User: I have an antibody Fv, a heavy and a light variable domain, and the protein it is designed to bind. What is the target, and where does the antibody sit on it?
Target sequence: MSQNLDEFAGNSAADADQARIDAEDCGRLIEVARTEKGWSRTHLAETAGVPETEVIAFEEGRTSPVEPMLSTLLQAMGHI
Starting antibody: VH: EVQLQQSGPELEKPGASVKISCKASGYTFTNYAMNWVKQSNGKSLEWIGNIDPGTGSTSYNQKFKGRATLTVDKSSSTAYMQLKSLTSEDSAVYYCARDGGLLNYLVYWGQGTTLTVSS VL: DIQMTQSPASLSASVGETVTITCRASKNIIFLLAWYQQKQGKSPQLLVYNANKLEEGVPSRFSGSGSGTQFSLKINSLQPEDFGSYYCQHYLTPPYTFGGGTKLEIK

Reply: The target is a helix-turn-helix protein from Pseudonocardiaceae, possibly one domain of a longer chain. Proteins with this fold commonly bind DNA.

The site is mostly helical. Its helices offer Asp22, Asp25, Cys26, Arg28, Leu29, Val32, Ala33, Glu36, Leu70 and Leu74, and its loops add Val66, His79 and Ile80. So a nonpolar patch lies among charged residues, most of them acidic. In the starting model, heavy CDR-H1 reaches the target's Asp15 and Gln18, heavy CDR-H3 lies near Asp22 and Cys26, and the light chain covers much of the rest.

Every verdict here is read from predicted structures; nothing has been measured, so real binding remains unknown. Residues are counted straight along each chain, not by an antibody scheme.

User: I'll call the best design so far the parent. Heavy Tyr105, in CDR-H3, only grazes the target's Gln18 and Asp25. Is the interaction likely to be reinforced by a swap of heavy Tyr105 to His?

Reply: No, it is likely left as is, so the parent stays. His105 has no steady contact in the model. Heavy Tyr32 also loses Asp15 and Gln18, and light Asn50 loses its hydrogen bond to Asp25. The contacts don't explain why those losses cost so little.

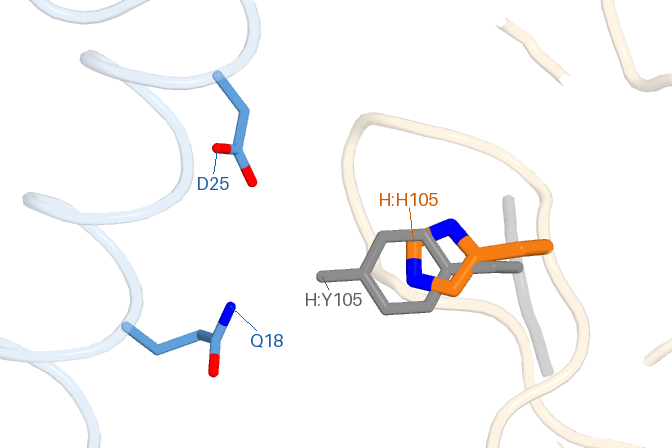
Heavy Tyr105 to His near the target's Gln18 and Asp25, with the old side chain gray, the new one orange and target residues blue. The close-ups each come from a single predicted structure, whose polar contacts are dashed; the text counts only contacts that most of the models share.

User: Next, three swaps together: heavy Leu103 to Thr, light Ile30 to Tyr and light Thr93 to Tyr. Leu103 packs against the target's Cys26, Ile30 sits among Leu29, Val32, Ala33 and His79, and Thr93 rests on Ile80. What binding outcome is expected relative to the parent?

Reply: Likely impaired, and by a wide margin, so the parent is kept. The model gives no pose worth trusting, which leaves no new contacts to read. Thr is smaller and more polar than Leu, which may weaken the packing at Cys26, but the three effects can't be separated.

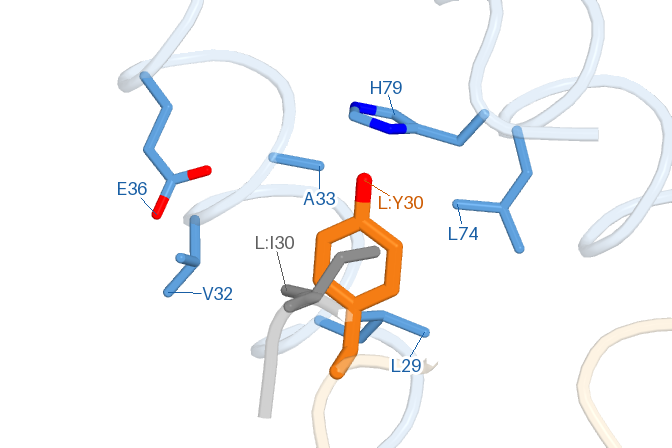
Light Ile30 to Tyr, with the target's Leu29, Val32, Ala33, Glu36, Leu74 and His79.

User: Heavy Asn31, in CDR-H1, hydrogen-bonds to the target's Asp15. Is binding lost with heavy Asn31 to Asp?

Reply: Yes, predicted binding declines, and the parent stays. Asp31 keeps no steady contact, and neighboring Thr28 and Tyr32 lose their hydrogen bonds to Asp15, Tyr32 also giving up Gln18. The likely reason is charge: the swap sets one acid beside another, and they repel.

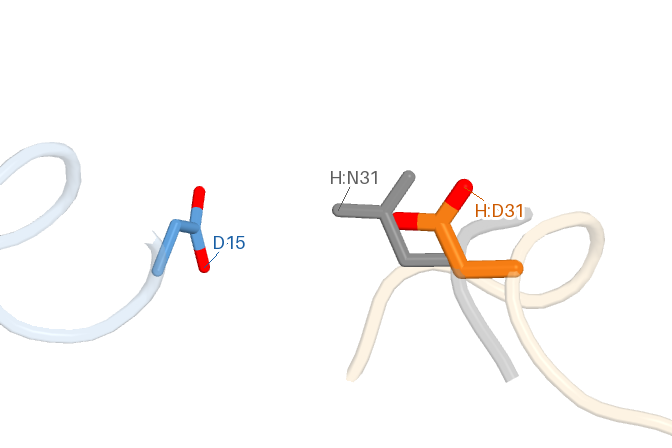
Heavy Asn31 to Asp, beside the target's Asp15.

User: Now heavy Gly100 to Glu, light Lys27 to Pro and light Leu32 to Val, all at once. Gly100 hydrogen-bonds through its backbone to the target's Gln18, the Lys27 side chain hydrogen-bonds to the backbone of His79, and Leu32 packs on Leu29. How would this change engagement with the target?

Reply: It is expected to weaken engagement severely, so nothing is carried forward. No reliable pose emerges. One plausible contributor is that Pro27 lacks the charged amine Lys27 used at His79, though the prediction can't assign blame among the three.

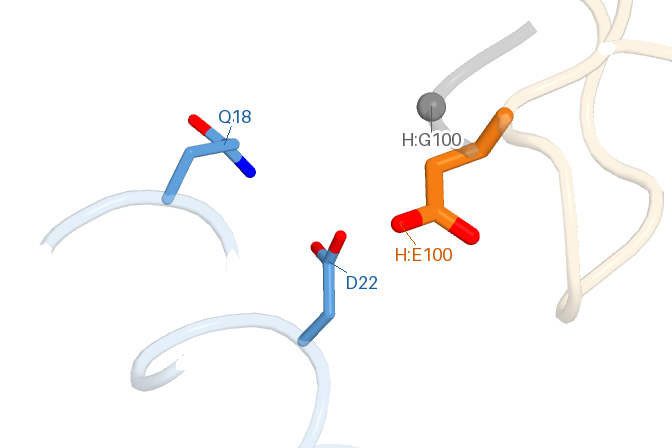
Heavy Gly100 to Glu, with the target's Gln18 and Asp22.

User: Light Asn52, in CDR-L2, just brushes the target's Arg28. Is the light Asn52 to Tyr candidate going to bind the target worse?

Reply: No, better, by prediction, and Tyr52 joins the parent. Yet Tyr52 also just brushes Arg28, so the listed contacts don't account for the gain.

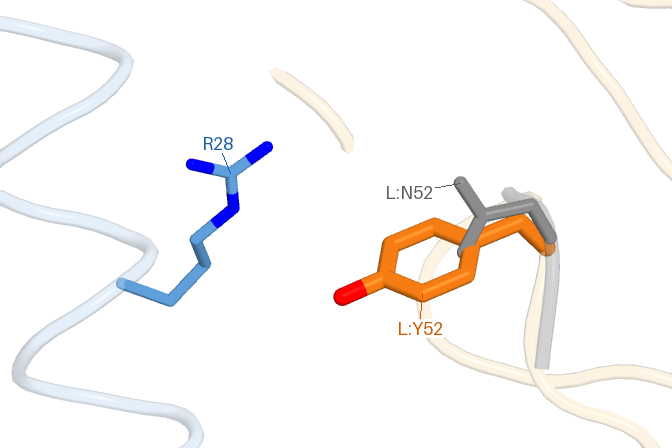
Light Asn52 to Tyr, near the target's Arg28.

User: From that parent, take heavy Gly101 to Asn, heavy Tyr105 to Ser and light Ile30 to Arg. Gly101 lightly touches the target's Asp22, Tyr105 lightly touches Gln18 and Asp25, and Ile30 packs among Leu29, Val32, Ala33 and His79. Is the interaction likely to be reinforced?

Reply: No, likely undermined, and heavily; the parent is unchanged. The modelled pose is too uncertain to interpret. Arg30 would bring a positive charge to a largely nonpolar pocket, a probable handicap, but the swaps came as a set.

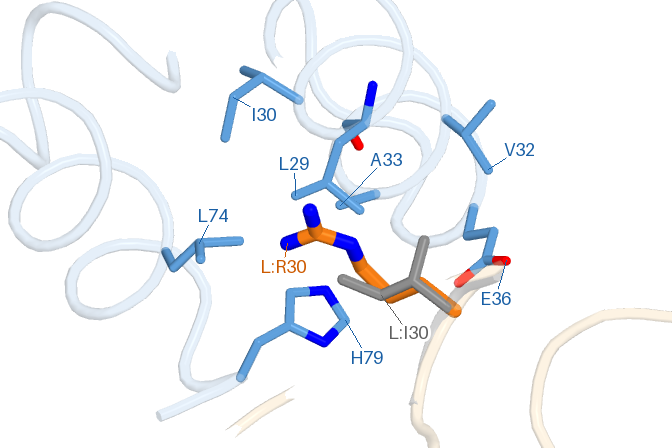
Light Ile30 to Arg laid onto the earlier design's pose, with the target's Leu29, Val32, Ala33, Glu36, Leu74 and His79 among the residues drawn.

User: Another trio: heavy Leu102 to Val, light Phe31 to Leu and light Tyr52 to Asp. Leu102 packs on the target's Asp22, Cys26 and Pro65 and makes a backbone hydrogen bond to Asp22. Phe31 packs on Arg28, Leu29 and Val32, while Tyr52 skims Arg28. What is the expected outcome relative to the parent?

Reply: Likely improved, so all three swaps enter the parent. Val102 and Leu31 keep the packing of the residues they replace, though the backbone hydrogen bond at 102 is gone. Asp52 forms a salt bridge with Arg28, as opposite charges would favor. Which swap matters most is not resolved.

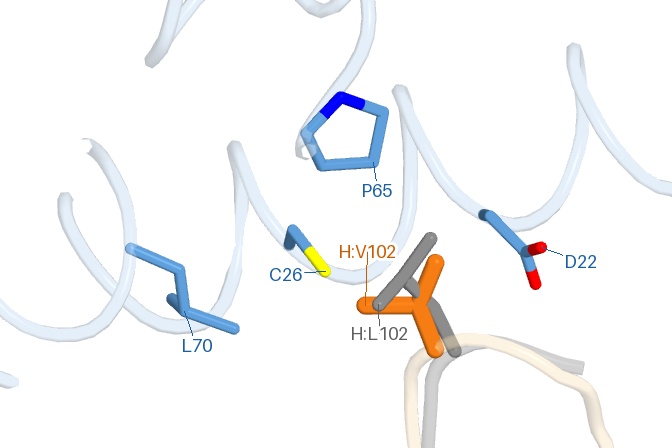
Heavy Leu102 to Val, with the target's Asp22, Cys26, Pro65 and Leu70.

User: Next come heavy Thr28 to Gly, light Leu32 to Arg and light Leu92 to Phe. In the current parent Thr28 barely meets the target's Asp15, Leu32 packs on Leu29, and Leu92 packs on Ile80. Is binding lost?

Reply: Yes, predicted binding declines sharply, and the parent stands. There is again no dependable pose. Arg32 would replace a nonpolar side chain with a charged one against Leu29, a likely penalty, but its share is unknown.

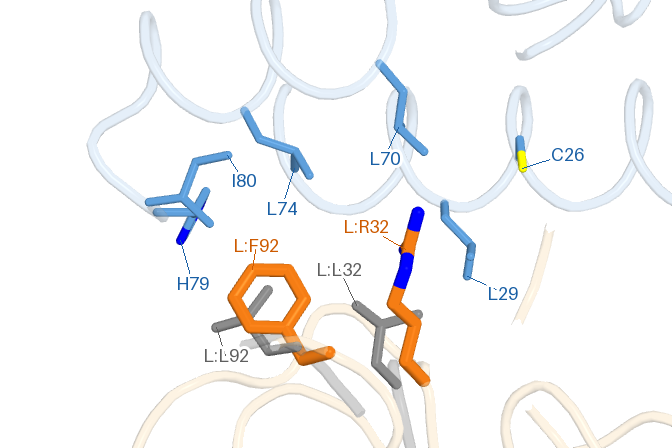
Light Leu92 to Phe and Leu32 to Arg, with the target's Cys26, Leu29, Leu70, Leu74, His79 and Ile80.

User: How would light Ile30 to Tyr, on its own, change engagement? Ile30 still packs on the target's Leu29, Val32, Ala33 and His79.

Reply: It is predicted to weaken engagement greatly, so Ile30 stays. The pose shifts. Tyr30 packs on Leu29, Leu74 and His79 and hydrogen-bonds to His79, but leaves Val32 and Ala33. Heavy Arg98 gains a salt bridge with Asp15, while Leu103 and Tyr105 gain contacts with Asp22. Against that, light Asn28 loses Glu36, and Leu31 loses Arg28 and Leu29. Tyr is probably too bulky for the space Ile fills.

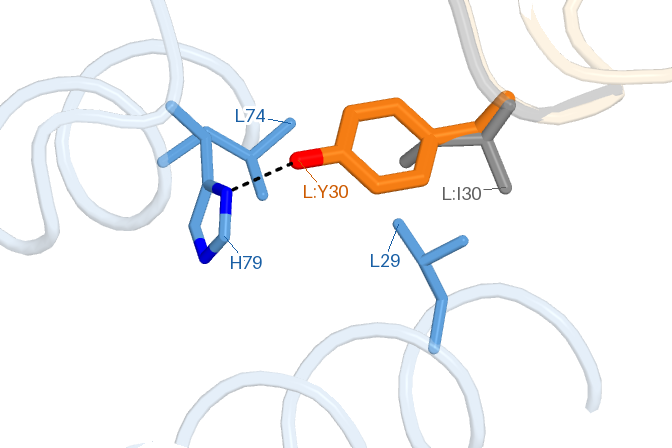
Light Ile30 to Tyr, the old binder laid onto the new pose, with the target's Leu29, Leu74 and His79.

User: Light Asp52 now holds a salt bridge with the target's Arg28. Is the light Asp52 to Ser candidate going to bind the target worse?

Reply: No, about equally, by prediction, so the parent keeps Asp52. Ser52 has no steady contact, and Leu31 no longer packs on Arg28. The uncharged Ser can't form the salt bridge, which suggests that this bridge contributes little to the predicted binding.

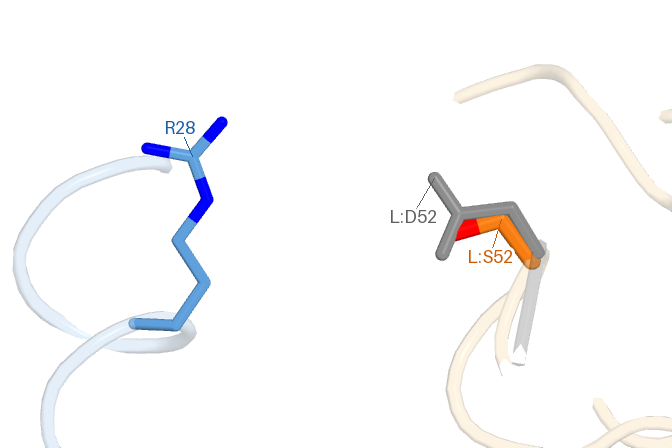
Light Asp52 to Ser, near the target's Arg28.

User: Is the interaction likely to be reinforced by heavy Leu103 to Phe? Leu103 packs on the target's Cys26.

Reply: Yes, likely reinforced, and Phe103 goes into the parent. It packs on Asp25, Cys26 and Leu29. The pose shifts, and heavy Val102 trades Pro65 for Val66. The larger aromatic ring probably covers more of the nonpolar surface.

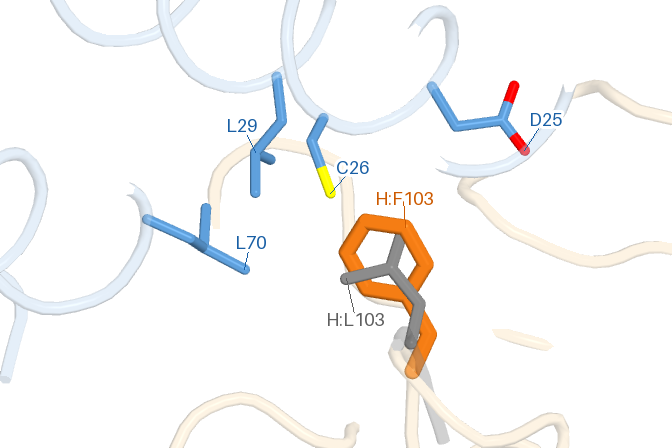
Heavy Leu103 to Phe, with the target's Asp25, Cys26, Leu29 and Leu70.

User: With Phe103 in place, consider light Ile30 to Tyr once more. Ile30 has the same neighbors on the target: Leu29, Val32, Ala33 and His79. What is the expected outcome relative to this parent?

Reply: Likely impaired, again by a large margin, so Ile30 remains. Tyr30 packs on Leu29 and His79 and hydrogen-bonds to His79, but misses Val32 and Ala33. The pose moves: light Asn50 gains a hydrogen bond to Asp25, Leu31 loses Val32, and Leu92 and Thr93 lose Ile80. The size of Tyr again looks like the problem.

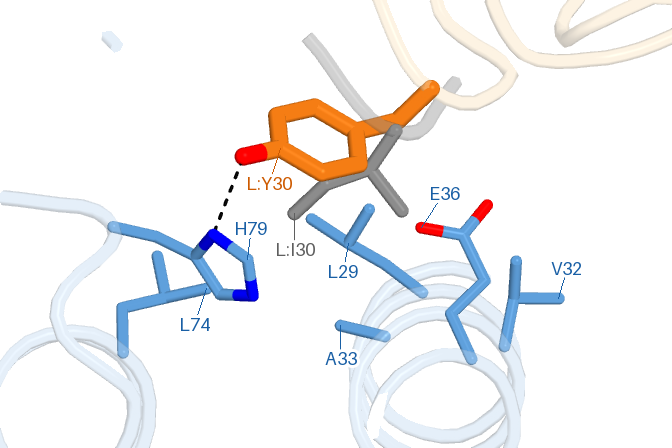
Light Ile30 to Tyr beside heavy Phe103, with the target's Leu29, Val32, Ala33, Glu36, Leu74 and His79.

User: Light Leu92, in CDR-L3, packs on the target's Ile80. Is binding lost with light Leu92 to Trp?

Reply: Yes, a steep decline is predicted, and the parent holds. Trp92 packs on His79 instead of Ile80, the pose shifts, and Thr93 also loses Ile80. Trp is much larger than Leu and may not be accommodated here.

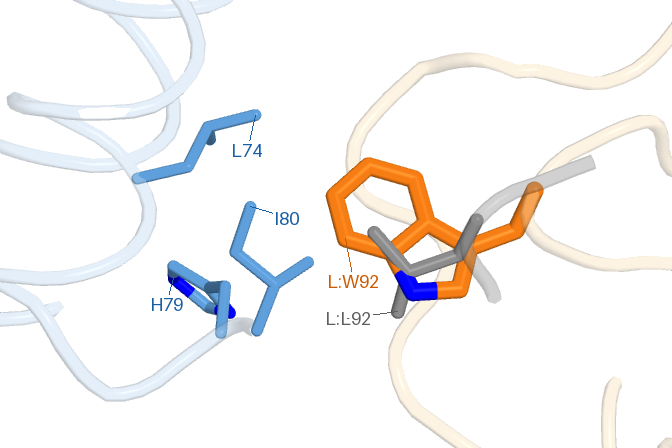
Light Leu92 to Trp, with the target's Leu74, His79 and Ile80.

User: Now heavy Phe103 back to Leu, with light Ile30 to Trp and light Leu32 to Phe. Phe103 packs on the target's Asp25, Cys26 and Leu29, Ile30 on Leu29, Val32, Ala33 and His79, and Leu32 on Leu29. How would engagement change?

Reply: It is expected to weaken by a large amount, so the parent is retained. Leu103 packs on Asp22 and Cys26, Trp30 on Leu29 and His79, and Phe32 on Cys26 and Leu29. In the shifted pose, heavy Val102 gains Ala19 and Tyr105 gains Asp22, but light Asn28 loses Glu36 and Leu31 loses Arg28 and Val32. Trp30's bulk is a reasonable suspect, not an isolated cause.

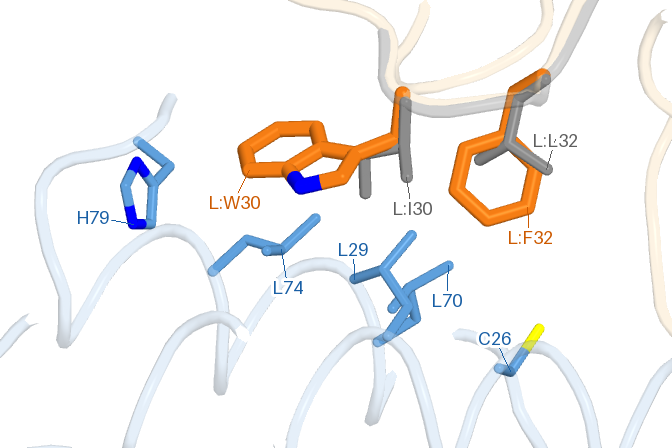
Light Ile30 to Trp and Leu32 to Phe, the old binder laid onto the new pose, with the target's Cys26, Leu29, Leu70, Leu74 and His79.

User: Take light Ile30 to Tyr, Leu31 to Ile and Lys53 to Asn. Ile30 packs on the target's Leu29, Val32, Ala33 and His79, Leu31 on Arg28, Leu29 and Val32, and Lys53 packs on Asp25 and forms a salt bridge with it. Is this candidate going to bind the target worse?

Reply: Yes, much worse, by prediction, and none of the swaps is kept. Tyr30 retains Ile30's contacts and adds Glu36 and a hydrogen bond to His79, yet that doesn't rescue the candidate. Ile31 loses Val32, and the shifted pose costs Leu92 and Thr93 their packing on Ile80. Asn53 hydrogen-bonds to Asp25 but, being uncharged, can't replace the salt bridge, which may add to the loss.

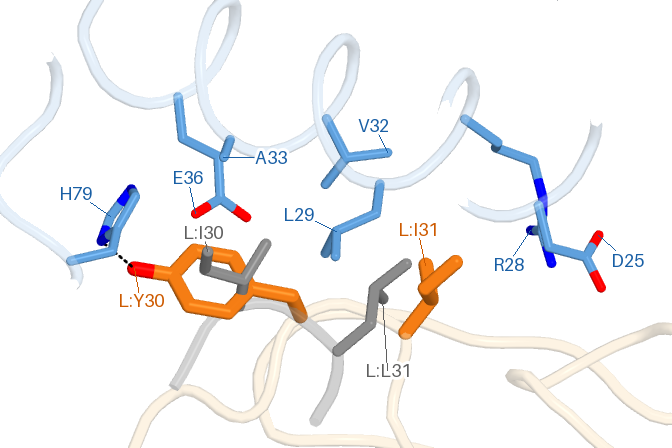
Light Ile30 to Tyr and Leu31 to Ile, with the target's Asp25, Arg28, Leu29, Val32, Ala33, Glu36 and His79.

User: Is the interaction likely to be reinforced by heavy Phe103 to Asn, light Asn28 to His and light Ile30 to Asn? Phe103 packs on the target's Asp25, Cys26 and Leu29. Asn28 hydrogen-bonds to Glu36 and packs on His79, and Ile30 fills its usual place by Leu29, Val32, Ala33 and His79.

Reply: No, likely undermined, and badly, so the parent remains. The model settles on no credible pose. Two nonpolar side chains become polar Asn against a largely nonpolar surface, a likely but unseparated cause.

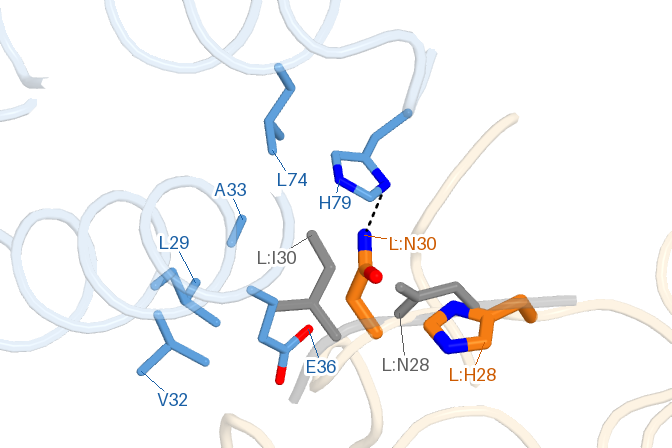
Light Ile30 to Asn and Asn28 to His, with the target's Leu29, Val32, Ala33, Glu36, Leu74 and His79.

User: What binding outcome is expected for light Leu92 to Ile, relative to the parent? Leu92 packs on the target's Ile80.

Reply: Likely comparable, so Leu92 stays. Ile92 packs on His79 rather than Ile80. The two side chains are alike in size and both nonpolar, which probably explains the small effect.

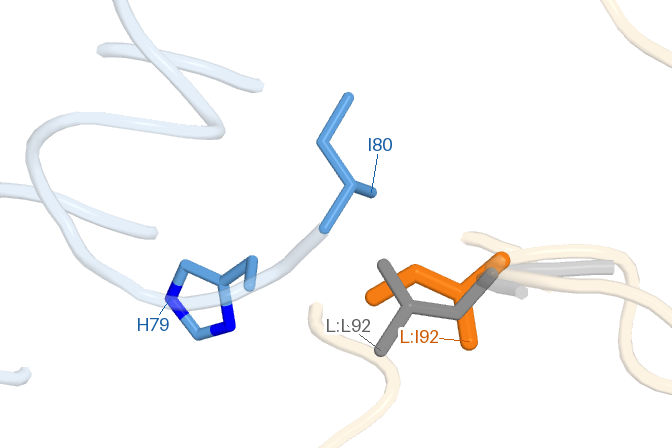
Light Leu92 to Ile, with the target's His79 and Ile80.

User: Which design comes out best overall?

Reply: The parent that gained heavy Phe103. It differs from the start by heavy Leu102 to Val and Leu103 to Phe, and light Phe31 to Leu and Asn52 to Asp. It is predicted to bind far better than the starting antibody, and its modelled interface is a confident one.
Final design: VH: EVQLQQSGPELEKPGASVKISCKASGYTFTNYAMNWVKQSNGKSLEWIGNIDPGTGSTSYNQKFKGRATLTVDKSSSTAYMQLKSLTSEDSAVYYCARDGGVFNYLVYWGQGTTLTVSS VL: DIQMTQSPASLSASVGETVTITCRASKNIILLLAWYQQKQGKSPQLLVYNADKLEEGVPSRFSGSGSGTQFSLKINSLQPEDFGSYYCQHYLTPPYTFGGGTKLEIK

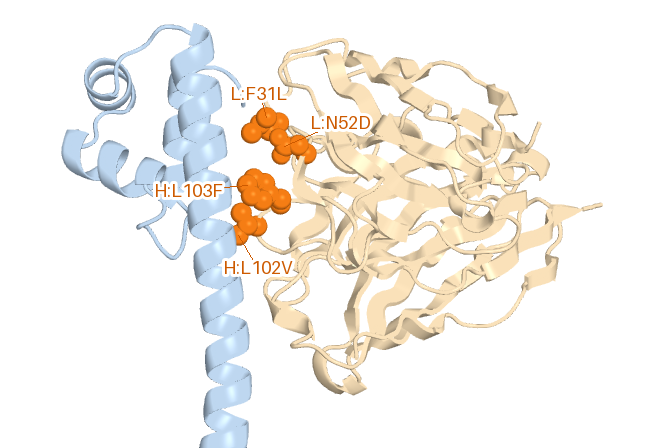
The whole final complex, target pale blue and binder pale orange, with the side chains that differ from the start as orange spheres.

User: So what does this target want from a binder?

Reply: The predictions favor a nonpolar core with charged and polar contacts around it. Light Ile30 is the clearest anchor, set among the target's Leu29, Val32, Ala33 and His79. Tyr alone there is predicted to be far worse in two different parents, and Arg, Trp and Asn appear only in combinations that also fall far behind. A mid-sized nonpolar side chain is the safe choice.

Heavy 103 favors a large aromatic: Phe beats Leu on its own, while Thr and Asn occur only in failing sets. Light 92 accepts Leu or Ile, but Trp is strongly disfavored. Light Leu31 and Leu32 pack on the same patch and are best kept nonpolar, though their replacements were never tested alone. The same doubt covers heavy Val102, which arrived with other swaps.

At the rim, light Lys53 pairs with the target's Asp25 and light Asn28 with Glu36. Keeping them is sensible, though their replacements were only tried in company. Light 52 is more forgiving: Asp pairs with Arg28, yet Ser is predicted to do about as well.

What to avoid is bulk or polarity at light 30, Trp at light 92, and an acid at heavy 31, close to the target's Asp15.